Mutating a minibinder against the toxin RelE

The target was RelE from Ignavibacteriota, the toxin of a bacterial toxin-antitoxin pair, or addiction module.

Target sequence: MAGKKRVFFNETPIKPAHGRAIYKVYFVAEGNSSTVMEAFNAFDEDTKEKIKALIINMATHENYQSPQIKYSLSGYSYGEIRPKPHRFFFFQKCGKNYIFFDYILKKRNTLPDRIYKNINIKKEKYEKEFEEFIKGLQ

Starting binder, 74 residues: SLVYSDEEAKKEAKRLRRWIRRNEKKLKKEKGKKREERRNSIHQAMYFLDLLIFFFLDDDEAAAFRRRRRRRRQ

A model of the two together, with the target as the first chain:
Amino acid sequence: MAGKKRVFFNETPIKPAHGRAIYKVYFVAEGNSSTVMEAFNAFDEDTKEKIKALIINMATHENYQSPQIKYSLSGYSYGEIRPKPHRFFFFQKCGKNYIFFDYILKKRNTLPDRIYKNINIKKEKYEKEFEEFIKGLQ
Amino acid sequence: SLVYSDEEAKKEAKRLRRWIRRNEKKLKKEKGKKREERRNSIHQAMYFLDLLIFFFLDDDEAAAFRRRRRRRRQ
């Protein structure tokens, strides 16, 4: 069964300089790769700092709002952060947890519906895996 | 705990880098399921190290870690 890969949830450490972390943040990896971590590691420092600031604010505030965050895309139960032209996709599950699980480079103002449907397939897979991961912590 | 002071994060990053290096050497001598399990553990540690560098280390310290990683990769 060469195609079956183990899914990992890597919890992001949060510096307490901005108060308490209210949410835990996880980045998904599957087998030997992580779409989100590999994209993140490829960015220039300005882009990394924008992503860092958004994630820290999401983790340390209740109901944080920003033009660069959409918590739920229309027709779906996952959201995105948007440090242009980059889109990082996340969902919330099992309490106050953000799970970042996918990335795309958005070169156009509008992406085809099939892209969002494909992201949703990944979201549903990782959401099930996250539920099992949390049960294993009990 | 995943709440770290700056000093704790620096110490943990150094510890993880050493752990990764040791385990990469062991990986070279292994086969089969044991090799795959060790490879997965190494990748998980590398991802956590990247998160520590990103969230906790200042630009100078992060650059030093990135230079060492580039040398190791090459």

The site on the target spanned a loop from Thr12 to Lys15, strands bearing Phe8 and Phe27, a loop around Asn32, and helices bearing Met37, Phe40 and Lys52. The binder met it mainly with its second helix and N-terminal loop. Every structure and outcome here was computed, so each is a prediction of binding rather than a measurement. Each mutant was made from the running best, initially the starting binder, and compared with it.

Mutant 1. Phe55→Tyr/Phe56→Val changed the end of the second helix. Phe55 had touched target Thr12, Lys52, Ile55 and Ile56, and Phe56 had lain along target Pro13 to Lys15. The mutant ranked worse and could not be placed reliably on the target. A buried hydroxyl or the loss of a ring may have been responsible.

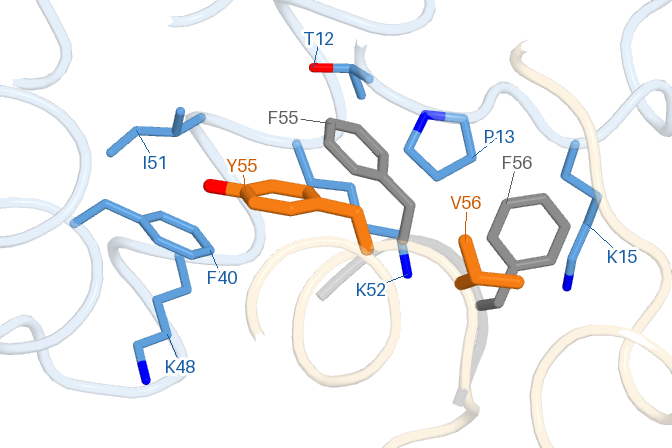
Phe55→Tyr/Phe56→Val overlaid on the earlier pose near target Thr12, Pro13 and Lys52, with old side chains gray, new ones orange and target residues blue. In every panel, a dashed line is a polar contact in that particular model; the text counts only contacts that most of the models share.

Mutant 2. In Leu2→Ser/Val3→Met/Tyr47→Glu/Leu51→Phe, the loop residues had touched target Glu11, Ile14 and Pro16. On the second helix, Tyr47 had hydrogen-bonded to the backbone of target Asn32 and Ser34, and Leu51 had nestled among target Asn10, Thr12, Phe27 and Met37. Predicted affinity decreased. No dependable complex emerged, so crowding at position 51 was only one possible cause.

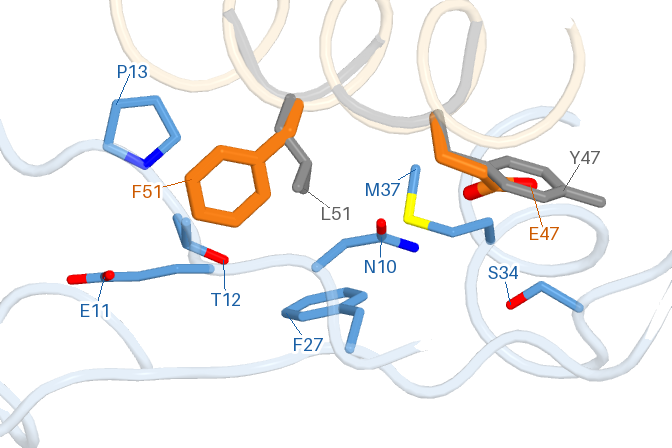
Tyr47→Glu/Leu51→Phe overlaid on the earlier pose near target Phe27, Ser34 and Met37.

Mutant 3. Asp6→Glu/Phe48→Tyr/Leu51→Val/Phe55→Ala altered the first helix's salt bridge to target Lys15, a second-helix ring resting on target Pro13, and two hydrophobic residues beside target Thr12. It was predicted to bind more weakly, with its placement uncertain. Shrinking Leu51 and Phe55 together may have hollowed out the interface.

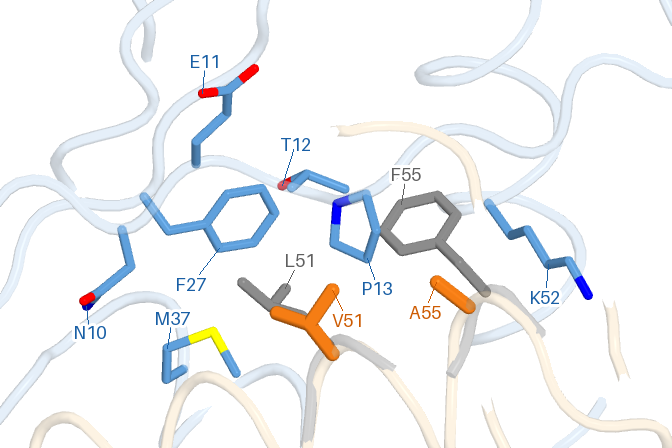
Leu51→Val/Phe55→Ala overlaid on the earlier pose near target Thr12, Phe27 and Met37.

Mutant 4. Val3→Pro/Phe48→Tyr/Leu52→Tyr/Phe54→Leu replaced Val3 beside target Pro16, Phe48 and Leu52 around target Pro13, and Phe54 against target Phe40, Lys48, Ile51 and Lys52. The combination was predicted to be harmful. Its contacts could not be modelled with confidence, though new hydroxyls might have suited the nonpolar ring of target Pro13 poorly.

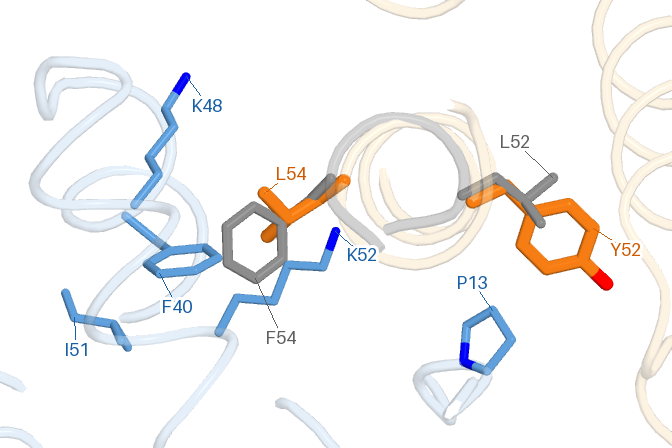
Leu52→Tyr/Phe54→Leu with target Pro13, Phe40 and Lys52.

Mutant 5. Leu2→Arg/Phe55→Tyr put a positive charge where leucine had touched target Glu11, and a hydroxyl on the ring facing target Thr12 and Ile55. It was predicted to bind worse and had no clear binding mode. Tyr55 had now appeared in two unfavorable mutants, suggesting a preference for a nonpolar ring without isolating the effect.

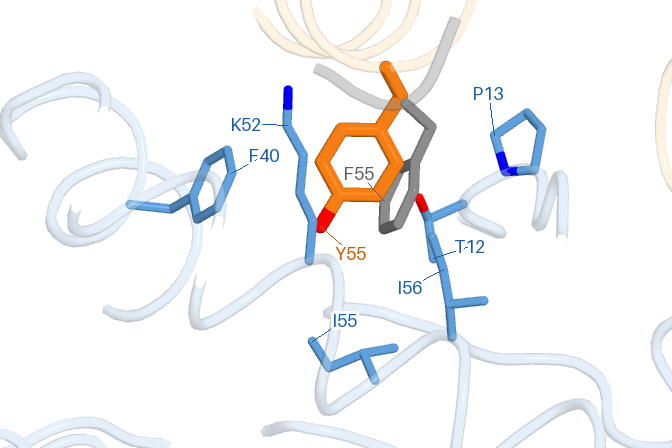
Phe55→Tyr with target Thr12, Lys52, Ile55 and Ile56.

Mutant 6. Gln44→Glu/Leu51→His/Phe54→Gln/Phe55→Val ran along the second helix, at residues whose target partners included Phe8, Phe27, Phe40 and Thr12, respectively. This mutant ranked worse. Its docking was unreliable, but polar side chains at positions 51 and 54 plausibly gave up water without finding good partners on a hydrophobic surface.

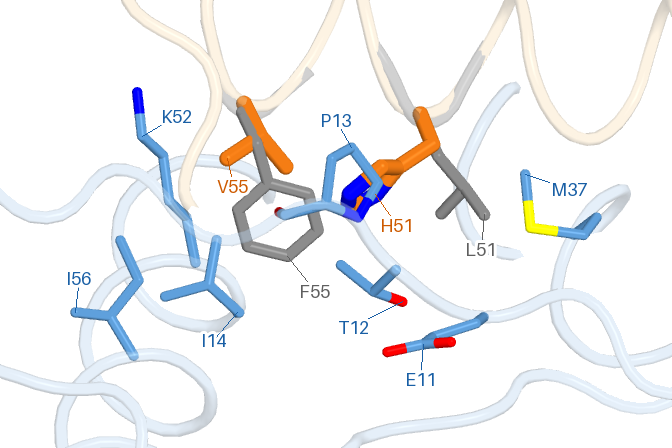
Leu51→His/Phe55→Val overlaid on the earlier pose near target Thr12, Met37 and Lys52.

Mutant 7. Leu2→Lys changed only the loop residue that had leaned on target Glu11 and shared a backbone hydrogen bond with target Ile14. Predicted affinity fell, and no trustworthy complex was obtained. Although lysine could in principle pair with the glutamate, hydrophobic contact seemed to matter more here.

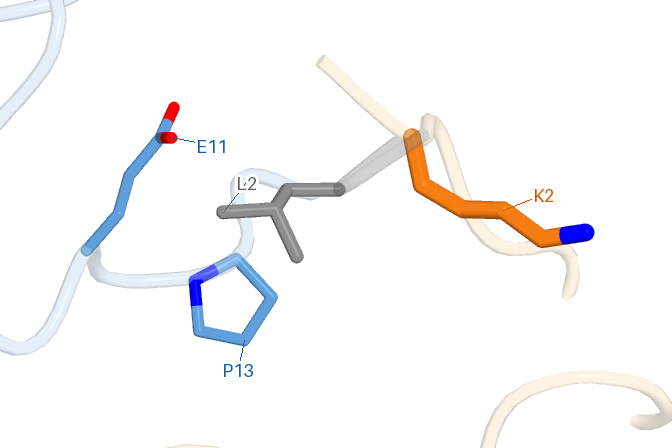
Leu2→Lys overlaid on the earlier pose near target Glu11 and Pro13.

Mutant 8. Arg72→Ile removed a charge from the arginine-rich end of the third helix, at a position with no lasting target contact. The mutant was predicted to bind far more tightly and became the running best. Ile72 also made no lasting contact, and binder Tyr47 lost its hydrogen bond to the backbone of target Asn32, so the contacts did not explain the gain. Reduced repulsion among the arginines may have steadied the helix.

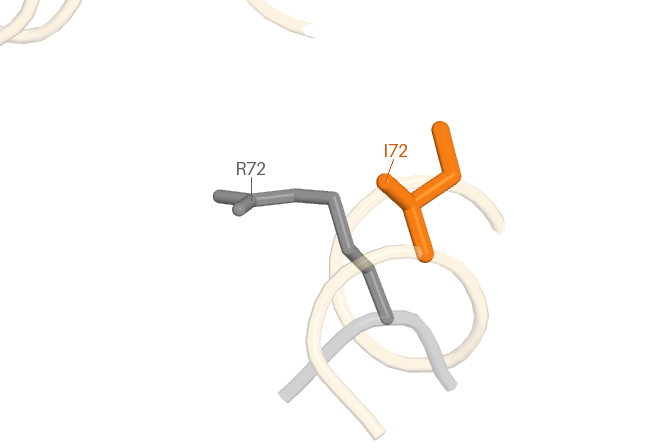
Arg72→Ile, with no target residue near enough to draw.

Mutant 9. Tyr47→Asn/Asp50→Glu changed the middle of the second helix. In the running best, Tyr47 had touched target Phe8, Ala29, Ser33 and Ser34 and bonded to the backbone of target Gly31 and Ser33, while Asp50 had met target Met37. Predicted affinity increased, and both mutations were carried forward. Asn47 kept the bond to target Gly31 and touched target Ala29 and Asn32, Glu50 hydrogen-bonded to target Asn41, and binder Asp59 gained a salt bridge with target Lys48. The compact amide, the longer acid or both may have helped the helix settle.

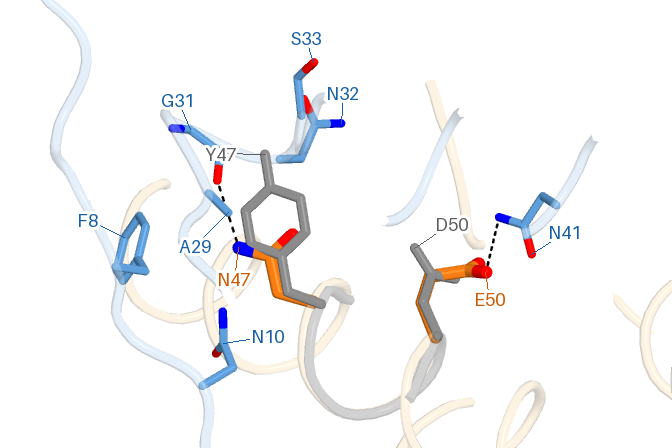
Tyr47→Asn/Asp50→Glu with target Ala29, Gly31, Asn32 and Asn41.

Mutant 10. Leu57→Gln altered the loop after the second helix, where leucine had only grazed target Lys52. The change was predicted to be harmful. Gln57 made no persistent contact, and so small a difference explained little. Leucine may have supported the binder's own fold.

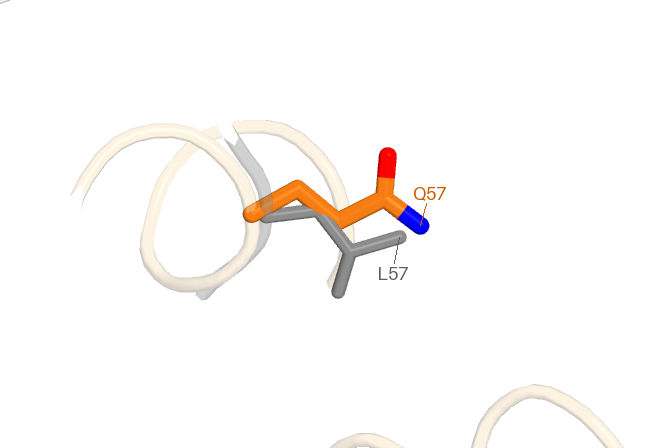
Leu57→Gln, with no target residue within drawing range.

Mutant 11. Asn40→Glu/Gln44→Arg introduced charges at two second-helix positions beside target Phe8, with Asn40 also touching target Arg6. The pair ranked worse. Glu40 formed a salt bridge with target Arg6, but Arg44 brought a like charge near that same residue. The salt bridge apparently did not repay the costs of the two changes.

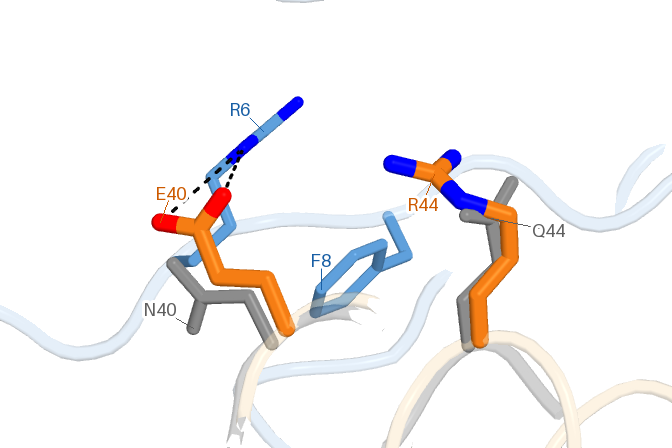
Asn40→Glu/Gln44→Arg with target Arg6 and Phe8.

Mutant 12. Leu2→Ile/Asn40→Tyr/Phe48→Leu/Leu51→Val reshaped Leu2 and Phe48 at target Pro13, Asn40 at target Arg6 and Phe8, and Leu51 at target Asn10, Phe27 and Met37. It was predicted to bind far more weakly. Tyr40 retained its neighbors, but Ile2 kept only its backbone bond, Leu48 left target Pro13, and Val51 no longer reached target Phe27. Binder Val3 and Tyr4 lost contacts too, suggesting that both the loop and the hydrophobic center had loosened.

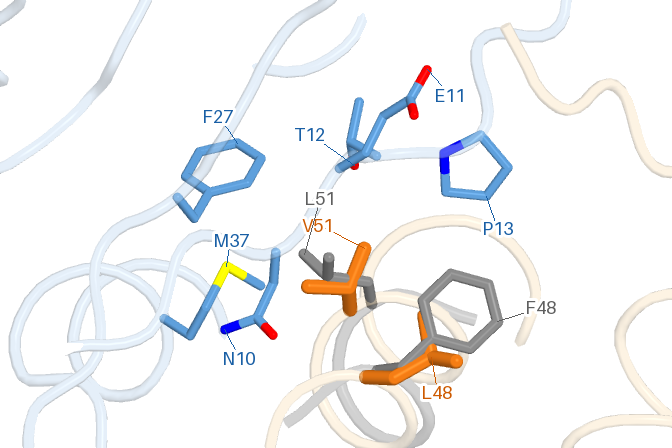
Phe48→Leu/Leu51→Val with target Asn10, Pro13, Phe27 and Met37.

Mutant 13. Asp6→Glu lengthened the acid that had paired with target Lys15. Predicted affinity was about unchanged, and the running best kept Asp6. Glu6 preserved the salt bridge and also lay against the lysine, so charge probably mattered more than length.

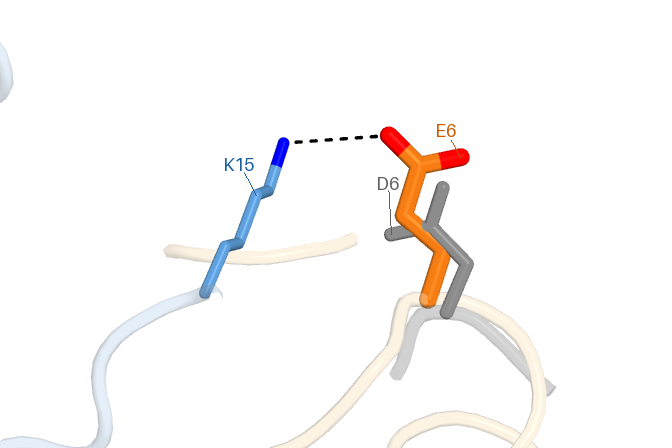
Asp6→Glu with target Lys15.

Mutant 14. Arg39→Gln/Asn40→Glu replaced a second-helix arginine that had no stable target partner and the asparagine beside target Arg6 and Phe8. The mutant was predicted to bind worse. Gln39 found no partner, Glu40 paired with target Arg6 but left target Phe8, and binder Phe54 lost target Met37. Again a new salt bridge seemed insufficient, although Glu40 was never tried alone.

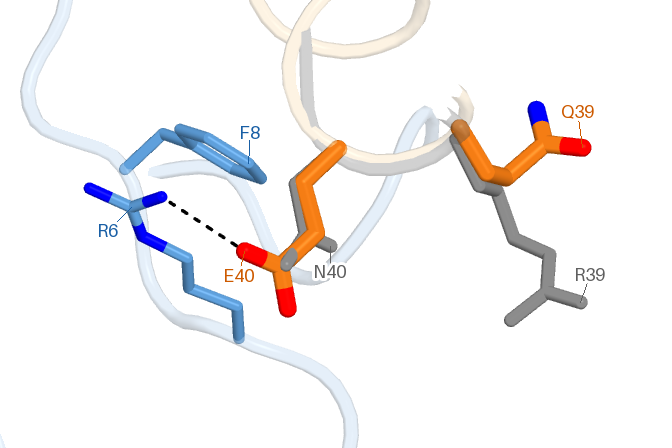
Arg39→Gln/Asn40→Glu with target Arg6 and Phe8.

Mutant 15. Tyr4→Phe/Phe48→Tyr removed a hydroxyl from the N-terminal loop and added one to the second helix, on rings that had both contacted target Pro13. Predicted affinity decreased sharply. Phe4 kept that contact and its backbone bond to target Ile14, whereas Tyr48 merely brushed target Asn10 and Glu11, and binder Phe54 lost target Met37. This pointed toward position 48, without excluding a role for the Tyr4 hydroxyl.

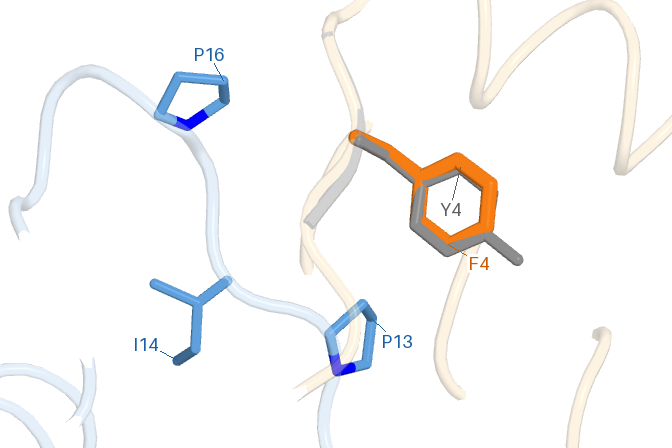
Tyr4→Phe with target Pro13, Ile14 and Pro16.

Mutant 16. Tyr4→Glu/Ala64→Pro exchanged the loop's ring at target Pro13 and a third-helix alanine with no regular target contact. It ranked worse. Glu4 only skimmed target Lys15, and binder positions 2 and 4 both lost their backbone bonds to target Ile14. The ring may have anchored the loop, though proline could also have distorted the helix.

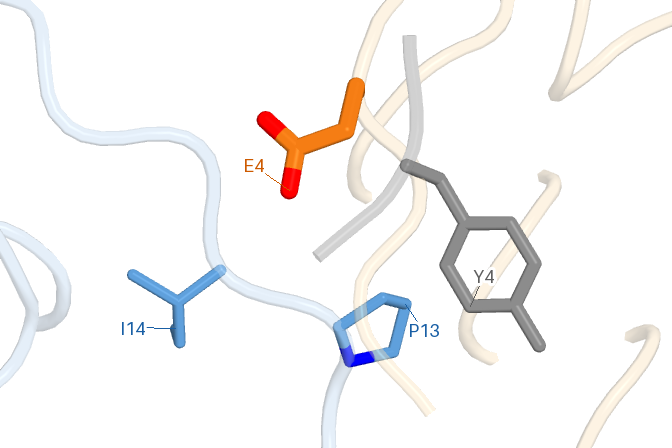
Tyr4→Glu with target Pro13 and Ile14.

Mutant 17. Asp6→His/Phe55→Leu changed the partner of target Lys15 and the ring that by then sat among target Thr12, Phe27 and Lys52. The result was predicted to bind far worse. His6 had no lasting contact, Leu55 touched target Pro13 instead, and the binder's N-terminal loop shifted its backbone pairing. Either the missing charge or the missing ring could have driven the loss.

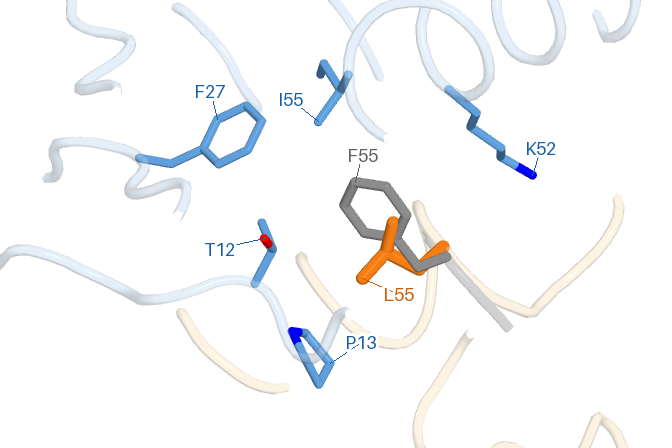
Phe55→Leu with target Thr12, Pro13, Phe27 and Lys52.

Mutant 18. Leu2→Met/Gln44→Arg/Phe54→Ile/Gln74→Asn involved Leu2 at target Glu11 and Pro13, Gln44 at target Phe8, Phe54 at target Met37, Phe40, Lys48 and Lys52, and the unengaged C-terminal residue. The mutant was predicted to bind better and became the running best. Met2 preserved the loop's main contacts, and Ile54 kept target Met37 and Phe40 and a backbone hydrogen bond to target Lys52. Arg44 touched target Phe8 despite nearby target Arg6, and Asn74 stayed free. Binder Asn47 and Glu50 gained contacts with target Asn10 and Met37, respectively, so the helix may have seated more closely, but no single mutation could be credited.

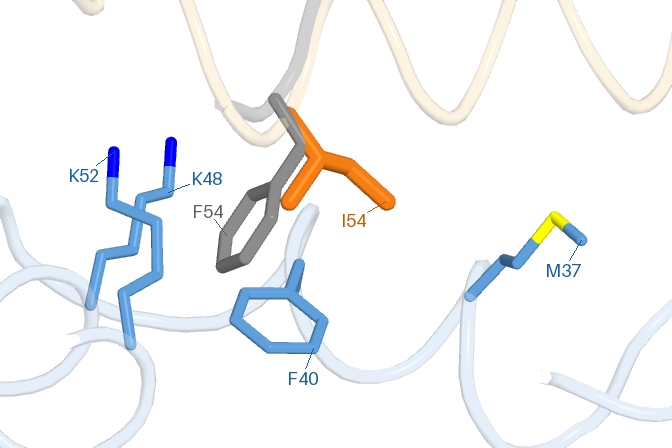
Phe54→Ile with target Met37, Phe40, Lys48 and Lys52.

Mutant 19. Asp58→Thr removed a charge from the loop before the third helix, in glancing contact with target Glu45. It ranked about the same and was not kept. Thr58 made similarly faint contact, suggesting that there had been little repulsion to relieve.

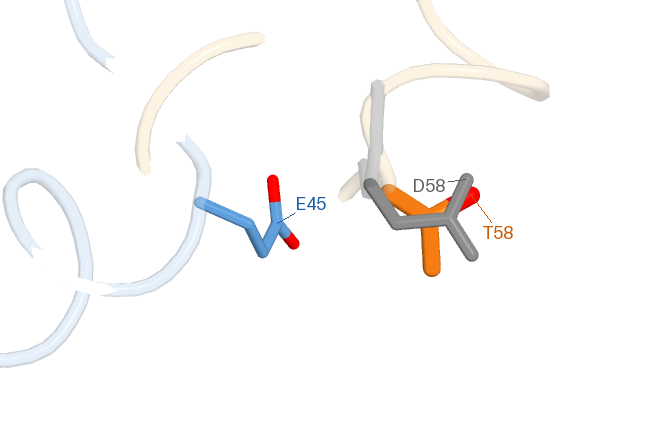
Asp58→Thr with target Glu45.

The overall best was mutant 18, carrying Leu2→Met/Gln44→Arg/Tyr47→Asn/Asp50→Glu/Phe54→Ile/Arg72→Ile/Gln74→Asn. It ranked far better than the start, and its interface was predicted with confidence.

Final binder: SMVYSDEEAKKEAKRLRRWIRRNEKKLKKEKGKKREERRNSIHRAMNFLELLIIFFLDDDEAAAFRRRRRRIRN

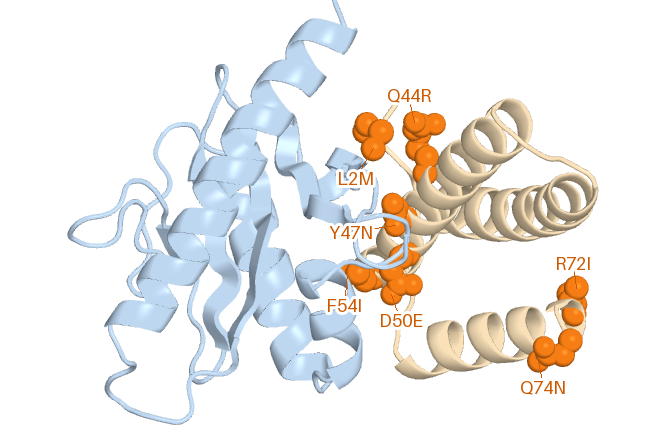
The final complex, with the target pale blue, the binder pale orange and side chains that differ from the start as orange spheres.

The predictions favored a binder with a hydrophobic face on its second helix: Phe48, Leu52 and Phe56 around target Pro13, Leu51 and Phe55 reaching target Thr12 and Phe27, and a nonpolar residue such as Ile54 against target Met37 and Phe40. They also favored an N-terminal loop paired with the backbone of target Ile14, with leucine or methionine at position 2 and tyrosine at 4, followed by either acid at 6 for target Lys15. Asn47, bonding to the backbone of target Gly31, was favored together with Glu50. Away from the main contacts, isoleucine was strongly preferred to arginine at binder position 72, and leucine was preferred to glutamine at 57.

The predictions argued against a positive charge at binder position 2, glutamate at 4 or 40, tyrosine at 48 or 55, and smaller or polar side chains at 51 and 55. Most of these were tried alongside other mutations, so they remained cautions rather than rules.